The binder covers a face of the target built from neighboring strands and the loops that join them. Much of this surface is greasy: Val33 and Leu36 lie toward one side, Leu57, Ala58 and Met60 toward another, and Tyr49 adds an aromatic ring. Around these sit polar and charged groups, namely Lys35, Asn53, Asp54 and Arg63. The target is a DUF5348 domain-containing protein from Ferroacidibacillus organovorans. Structures and binding effects here are all computed from models, and no experiment has tested them.

Target sequence: MTMYYCDHMDRWCVDTGDTPYWLSCGEGFELCVGKLNLPCRIEFAKGWYIIVNDVALALMEHRRYLITLN

The binder is a 79-residue minibinder with two helices and a short C-terminal tail. In the first helix, Leu31, Ile35 and Ala38 face the target's strands, while Arg27 pairs with the target's Asp54 and Glu42 lies against Lys35. In the second helix, Tyr63 meets Val33 and Gly34, Asp65 and Asp66 both pair with Arg63, and His69, Leu70 and Thr73 cover the stretch from Leu57 to Arg63. This is the first working design, and each round changes one residue of whichever design is then the working one.

Starting binder sequence: QRLRLRFRGRRARRARLRLPRRERRRRLRRLIRLIMRAMIEEIREAIRKGKSPEAVRAVAMKYIDDIIHLIMTQPPPAQ

Predicted starting complex, target first:
Amino acid sequence: MTMYYCDHMDRWCVDTGDTPYWLSCGEGFELCVGKLNLPCRIEFAKGWYIIVNDVALALMEHRRYLITLN
Amino acid sequence: QRLRLRFRGRRARRARLRLPRRERRRRLRRLIRLIMRAMIEEIREAIRKGKSPEAVRAVAMKYIDDIIHLIMTQPPPAQ
């Protein structure tokens, strides 16, 4: 699955193939980097970011991210 | 400023926002090494399977693109 930013909603949406799923602040999922599935959590302060491997990383709003929902 | 919604009620993130700079760099390096190790293993597997140089390059570029976009962004400041 991919997540993408919806500017009008100021939210990240997951394209599930069926119904769009809107991520909530604090929600956990897995970020896919190649064959790695990295547990992470999405958060908001001055901008959207994720916490992965105890590191806070800002999300780029024009980038799609490959994820797996739990 | 109509563009941002603040979402409240989550406390766990606060425990991780104020790490010393040295510790943040160390954890980031560890994350990079984890991803690079996975890249190297996938490259080795592609070579072992006899994949073309172009296919091996595609594996590497996919990982590199993810690393660049994931790691080059600044974390947001602590609250």

The first round tries alanine 12 to phenylalanine, early in helix 1. Ala12 has no lasting contact with the target. Introducing phenylalanine here is predicted to keep the binder's affinity for the target, so the working design stands. The modeled pose shifts, but Phe12 finds no steady partner either. A large aromatic ring probably adds little where it has no surface to cover.

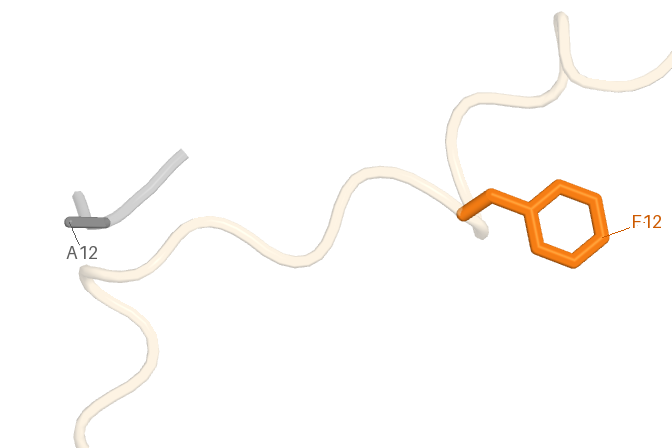
Alanine 12 to phenylalanine, with the old side chain gray, the new one orange and the old binder laid onto the new pose; any target residues would be blue, but none is close enough to be drawn. These views use one predicted model apiece and draw its polar contacts as dashes; some don't hold up in repeat predictions, and the text doesn't count them.

Next comes glutamine 74 to alanine, in the tail just after helix 2. Gln74 only grazes the target's Ala58. With alanine in its place, the binder's predicted hold on the target is unchanged, and the substitution is not kept. Ala74 lightly meets Ala56 and Leu57 instead. As the pose shifts, the binder's His69 gains a hydrogen bond to Tyr65 while its Asp65 loses the salt bridge with Arg63, and these changes may roughly cancel.

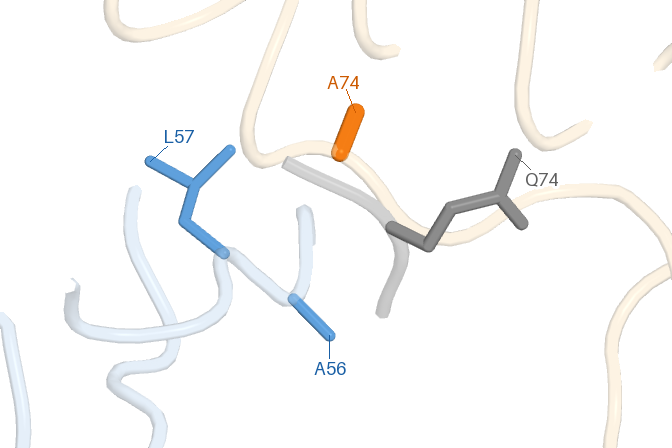
Glutamine 74 to alanine, beside the target's Ala56 and Leu57.

The third round takes alanine 38 to phenylalanine, in the middle of helix 1, where the small Ala38 rests against the target's Leu36. The predicted annotation for this substitution is affinity-reducing, and the working design stays as it was. Phe38 still touches Leu36, and neighboring Leu34 now reaches it too, so contact is not what is missing. The likelier trouble is bulk: a ring may be too large for a place that alanine fits.

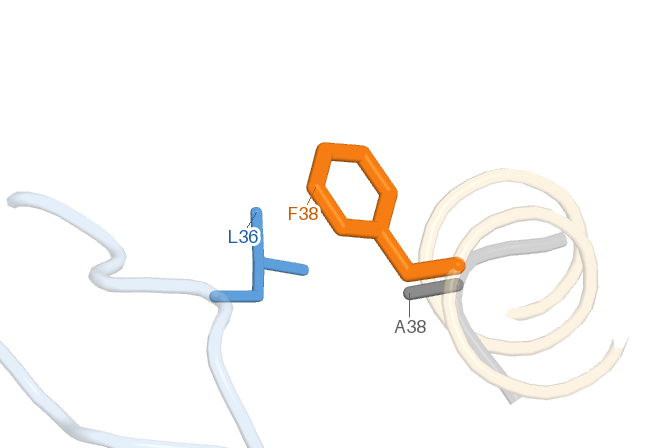
Alanine 38 to phenylalanine, against the target's Leu36.

Position 12 returns with alanine 12 to glutamate, which puts a negative charge where the working design has a small side chain without a steady contact. Under this substitution, predicted binding to the target is unaffected, and alanine remains. Glu12 makes no lasting contact. Neither a bulky ring nor a charge matters much here, as expected of a site that hardly meets the target.

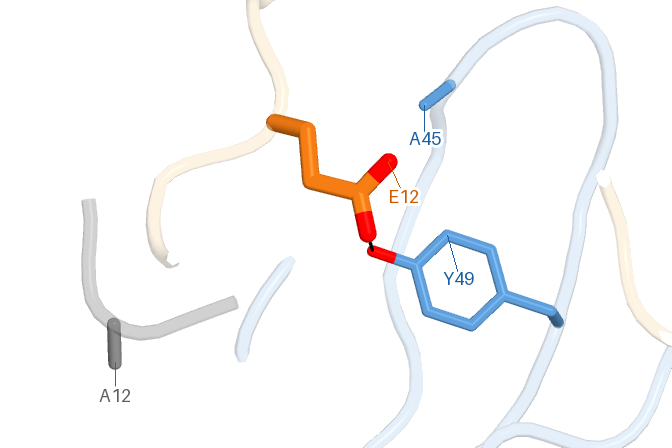
Alanine 12 to glutamate, with the old binder laid onto the new pose, near the target's Ala45 and Tyr49.

Leucine 5 to glutamate follows, near the start of helix 1. Leu5 has no steady contact with the target. Introducing glutamate is predicted to keep the binder's affinity where it was, so leucine stays. Glu5 also lacks a steady partner, which probably explains why even a change from greasy to charged passes without effect.

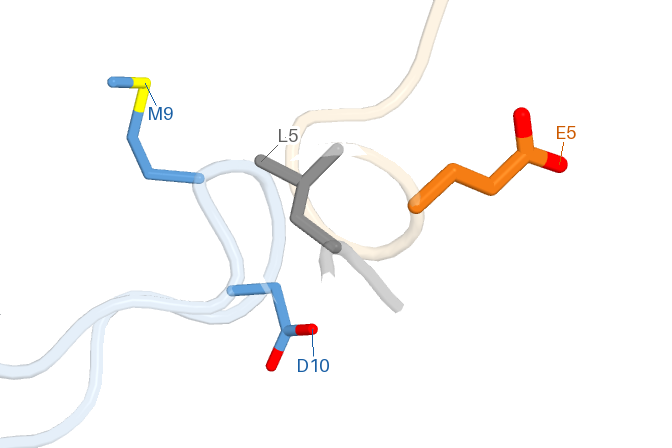
Leucine 5 to glutamate, near the target's Met9 and Asp10.

The next substitution is arginine 13 to lysine, which keeps the positive charge in helix 1. Arg13 lies only lightly against the target's Glu43 and Tyr49. With lysine, the modeled hold on the target neither tightens nor loosens, and arginine is retained. The pose shifts and Lys13 keeps just a light touch on Tyr49. Trading one positive side chain for another at a loose contact probably changes little.

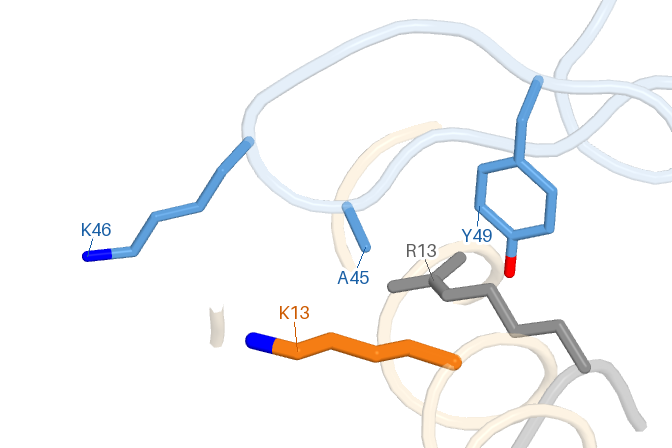
Arginine 13 to lysine, with the old binder laid onto the new pose, near the target's Ala45, Lys46 and Tyr49.

Now leucine 19 to arginine, farther along helix 1. Leu19 makes only a slight contact with the target's Asp54. The predicted annotation is affinity-enhancing, and arginine 19 joins the working design. Surprisingly, Arg19 itself has no steady contact. The pose shifts, and two other binder side chains gain hydrogen bonds to the target's backbone: Arg24 at Ala56 and Arg27 at Asp54, the latter in place of its salt bridge. The benefit may therefore be indirect, and the contacts do not settle how arginine 19 brings it about.

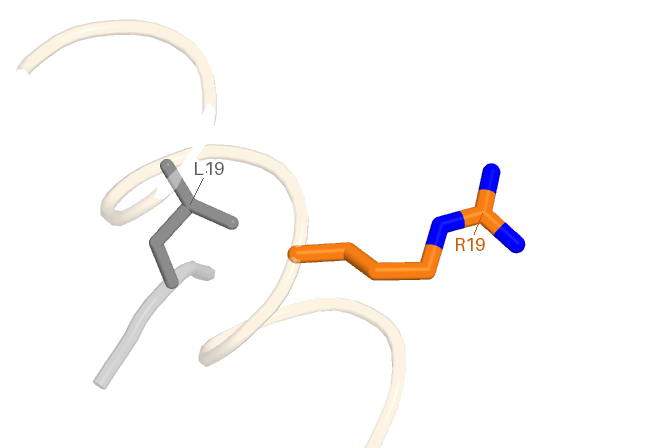
Leucine 19 to arginine, with the old binder laid onto the new pose; no target residue is close enough to be drawn.

Leucine 31 to isoleucine exchanges two greasy side chains of equal size but different branching. Leu31, in helix 1, lies against the target's Val52 and Asn53. Under isoleucine, predicted binding is worse, and leucine stays. Ile31 keeps both contacts and even adds Val55, while the binder's Thr73 loses its contact with Met60. The listed contacts don't readily explain the loss; a poorer fit of the branched shape is possible.

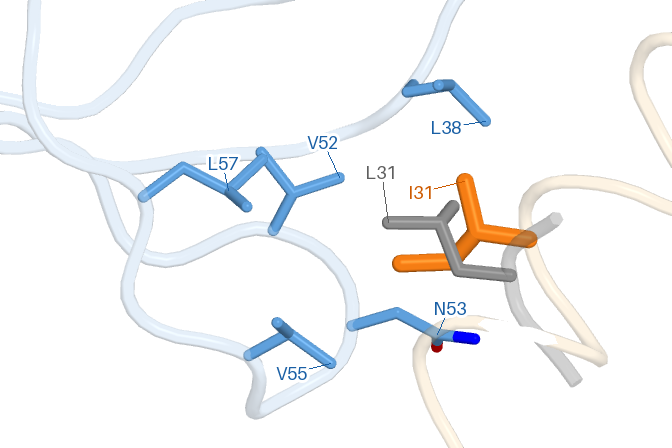
Leucine 31 to isoleucine, among the target's Leu38, Val52, Asn53, Val55 and Leu57.

At the end of helix 2, threonine 73 to asparagine replaces a small hydroxyl side chain with an amide. Thr73 rests against the target's Met60 in the working design. Introducing asparagine is predicted to raise the binder's affinity, and the substitution is carried forward. Asn73 touches Leu57 and its side chain hydrogen-bonds to the backbone of Ala58. That added polar contact is a plausible source of the gain.

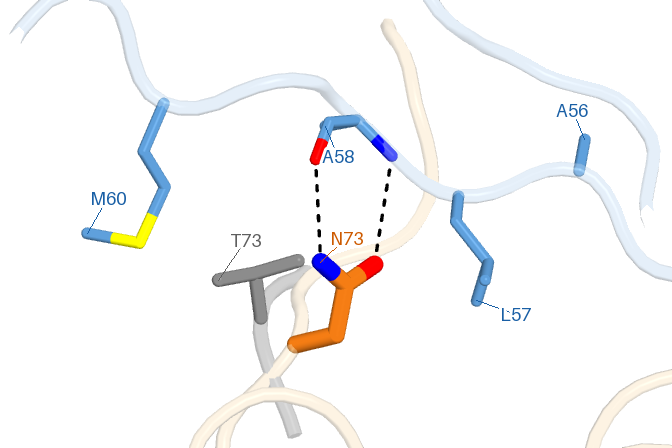
Threonine 73 to asparagine, near the target's Ala56, Leu57, Ala58 and Met60.

Alanine 78 to proline lies almost at the end of the tail, where Ala78 brushes the target's Lys46. With proline, the predicted grip on the target is unchanged, so alanine is kept. Pro78 does settle against Tyr49, yet this extra contact brings no visible benefit. One more touch near a chain end may simply count for little.

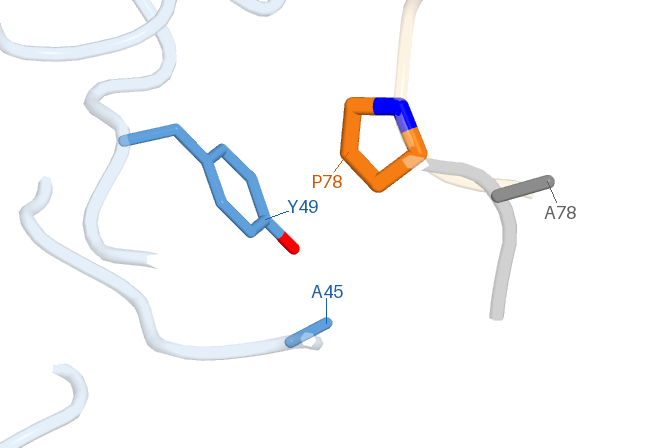
Alanine 78 to proline, near the target's Ala45 and Tyr49.

Glutamine 74 to alanine is tried again, now beside asparagine 73 and with arginine 19 in place. Gln74 still makes only a light contact with Ala58. This time the predicted annotation is affinity-reducing, and glutamine stays. Ala74 again brushes Ala56 and Leu57, but elsewhere Arg27 loses its hydrogen bond to the backbone of Asp54 and Leu31 loses Asn53. Those losses may account for the drop, and they show that a substitution's effect can depend on the design around it.

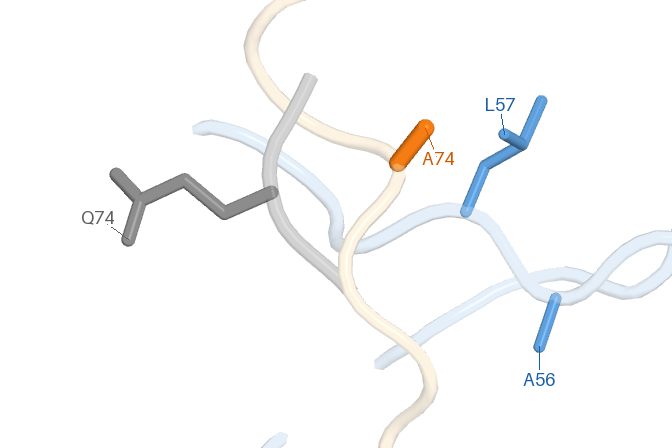
Glutamine 74 to alanine in the updated working design, beside the target's Ala56 and Leu57.

Arginine 14 to methionine removes a positive charge from early helix 1. Arg14 has no lasting contact with the target. Under methionine, predicted binding is unaffected, and arginine remains. Met14 finds no steady contact either, so the loss of charge probably goes unnoticed at the interface.

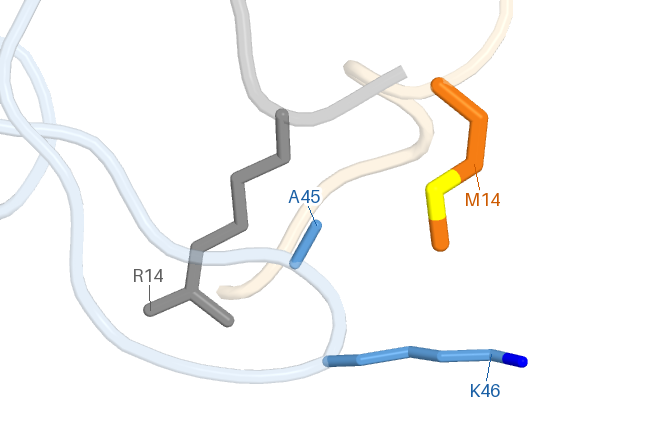
Arginine 14 to methionine, with the old binder laid onto the new pose, near the target's Ala45 and Lys46.

Next door, arginine 13 to isoleucine goes further than the earlier lysine, giving up the charge altogether. In the present working design, Arg13 has no steady contact. Introducing isoleucine is expected to keep the binder's affinity for the target, and arginine stays. Ile13 has no steady contact itself. Charged or greasy, this position seems to have little to act on.

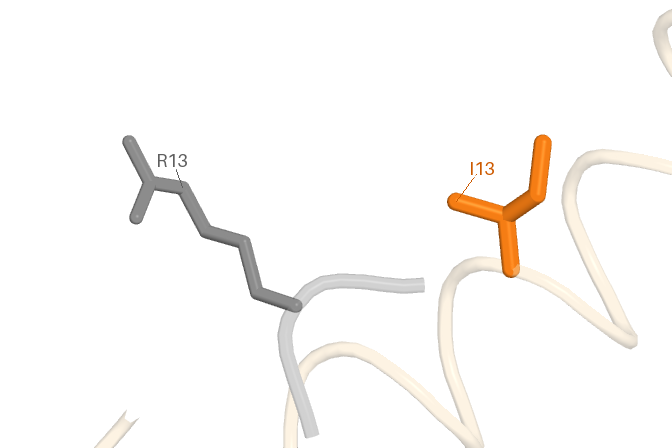
Arginine 13 to isoleucine, with the old binder laid onto the new pose; no target residue is close enough to be drawn.

Arginine 27 to tyrosine tests a more central part of helix 1. Arg27 lies against the target's Asp54 and its side chain hydrogen-bonds to that residue's backbone. With tyrosine, the predicted hold on the target loosens, and arginine is kept. Tyr27 still touches Asp54 but lacks the hydrogen bond, and Leu31 loses Val52 as the pose shifts. Losing a positive charge beside an acidic residue probably hurts as well.

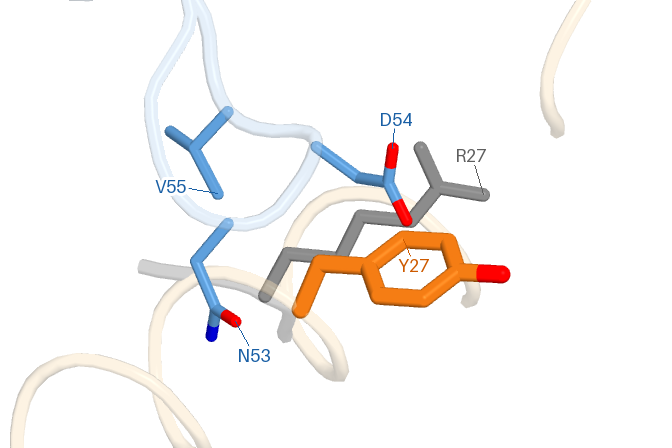
Arginine 27 to tyrosine, near the target's Asn53, Asp54 and Val55.

In the tail, proline 75 to arginine replaces a rigid residue that has no steady contact with the target. The predicted annotation is affinity-enhancing, and arginine 75 enters the working design. Its side chain hydrogen-bonds to the backbone of Ala45 and lies along Tyr49, Ala56 and Ala58, while its own backbone bonds with that of Ala56. The binder's Arg24 and Arg27 lose their backbone hydrogen bonds, but the long, polar side chain probably more than repays this.

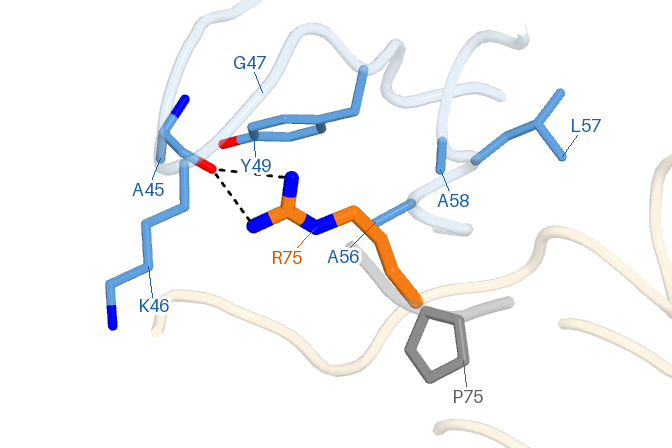
Proline 75 to arginine, among the target's Ala45, Lys46, Gly47, Tyr49, Ala56, Leu57 and Ala58.

Isoleucine 35 to leucine is another exchange of equal-sized greasy side chains, in the middle of helix 1. Ile35 sits against both Val33 and Leu36 of the target. Under leucine, predicted binding is far worse, and isoleucine stays. Leu35 keeps Val33 but loses Leu36. Since size and greasiness hardly change, side-chain shape is the likely issue, though one lost contact seems small for so large a drop.

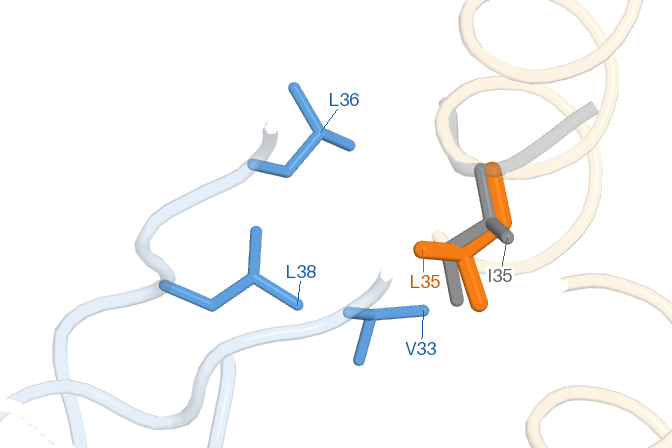
Isoleucine 35 to leucine, beside the target's Val33, Leu36 and Leu38.

Aspartate 66 to methionine exchanges a charge for a long greasy side chain in helix 2. Asp66 touches the target's Val33 and forms a salt bridge with Arg63. Introducing methionine is predicted to raise the binder's affinity, and the substitution is carried forward. Met66 gives up the salt bridge, keeps Val33 and adds Leu31, although the binder's Ile35 loses Val33. A greasy side chain probably suits these two greasy neighbors better than an acid does.

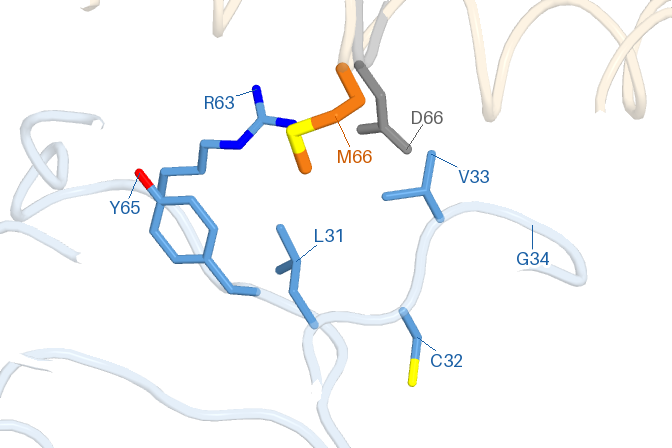
Aspartate 66 to methionine, near the target's Leu31, Cys32, Val33, Gly34, Arg63 and Tyr65.

Leucine 34 to methionine closes the series. Leu34, in helix 1, makes light contact with the target's Leu36, Leu38 and Asn53. With methionine, the modeled hold on the target is unchanged, and leucine stays. Met34 lightly meets the same three residues, and the two side chains are both greasy, so the even result is unsurprising.

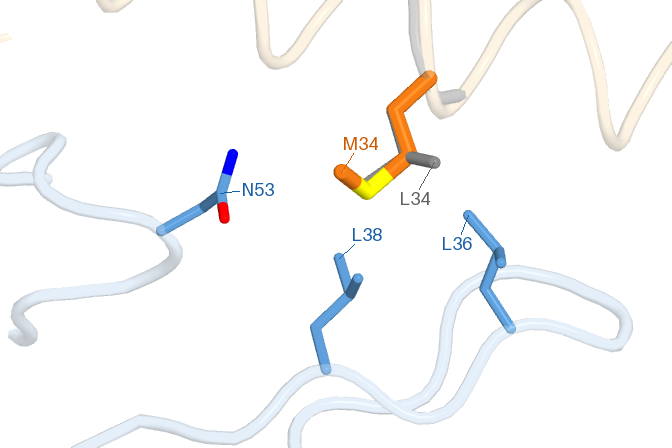
Leucine 34 to methionine, near the target's Leu36, Leu38 and Asn53.

The best design therefore carries arginine 19, asparagine 73, arginine 75 and methionine 66, and its predicted binding is far better than that of the starting binder.

Final binder sequence: QRLRLRFRGRRARRARLRRPRRERRRRLRRLIRLIMRAMIEEIREAIRKGKSPEAVRAVAMKYIDMIIHLIMNQRPPAQ

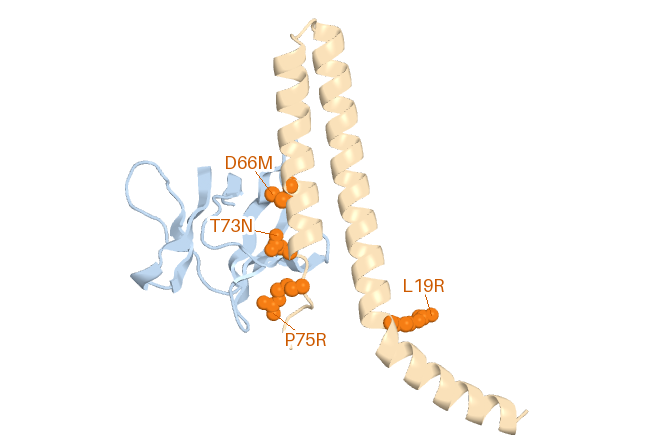
The whole final complex, with the target pale blue, the binder pale orange and the side chains that differ from the start shown as orange spheres.

What the predictions favor for this target is a greasy center with polar contacts around it. In helix 1, they favor leucine at 31 and isoleucine at 35, where even close relatives do worse, and a small alanine at 38 against Leu36. Arginine at 27 looks better than tyrosine beside Asp54. In helix 2, methionine at 66 suits Leu31 and Val33, while Asp65 still pairs with Arg63, so one acid there appears to be enough. Tyr63, His69 and Leu70 also line the final interface, though no substitution tests them.

Where helix 2 runs into the tail, the predictions favor side chains that can hydrogen-bond: asparagine at 73 and, above all, a long arginine at 75 reaching Ala45 and Tyr49. In the final model, it is the backbone of Asn73 that bonds with Ala58, so its side chain's exact role is less certain. Glutamine at 74 is best left alone, since alanine ranges from neutral to harmful depending on the surrounding design. Arginine at 19 helps for reasons the contacts leave open.

The things to avoid are a bulky ring at 38, reshaped side chains at 31 and 35, and the loss of arginine at 27. Positions 5, 12, 13 and 14 tolerate every change tried, so they offer freedom but, so far, no predicted gain in binding.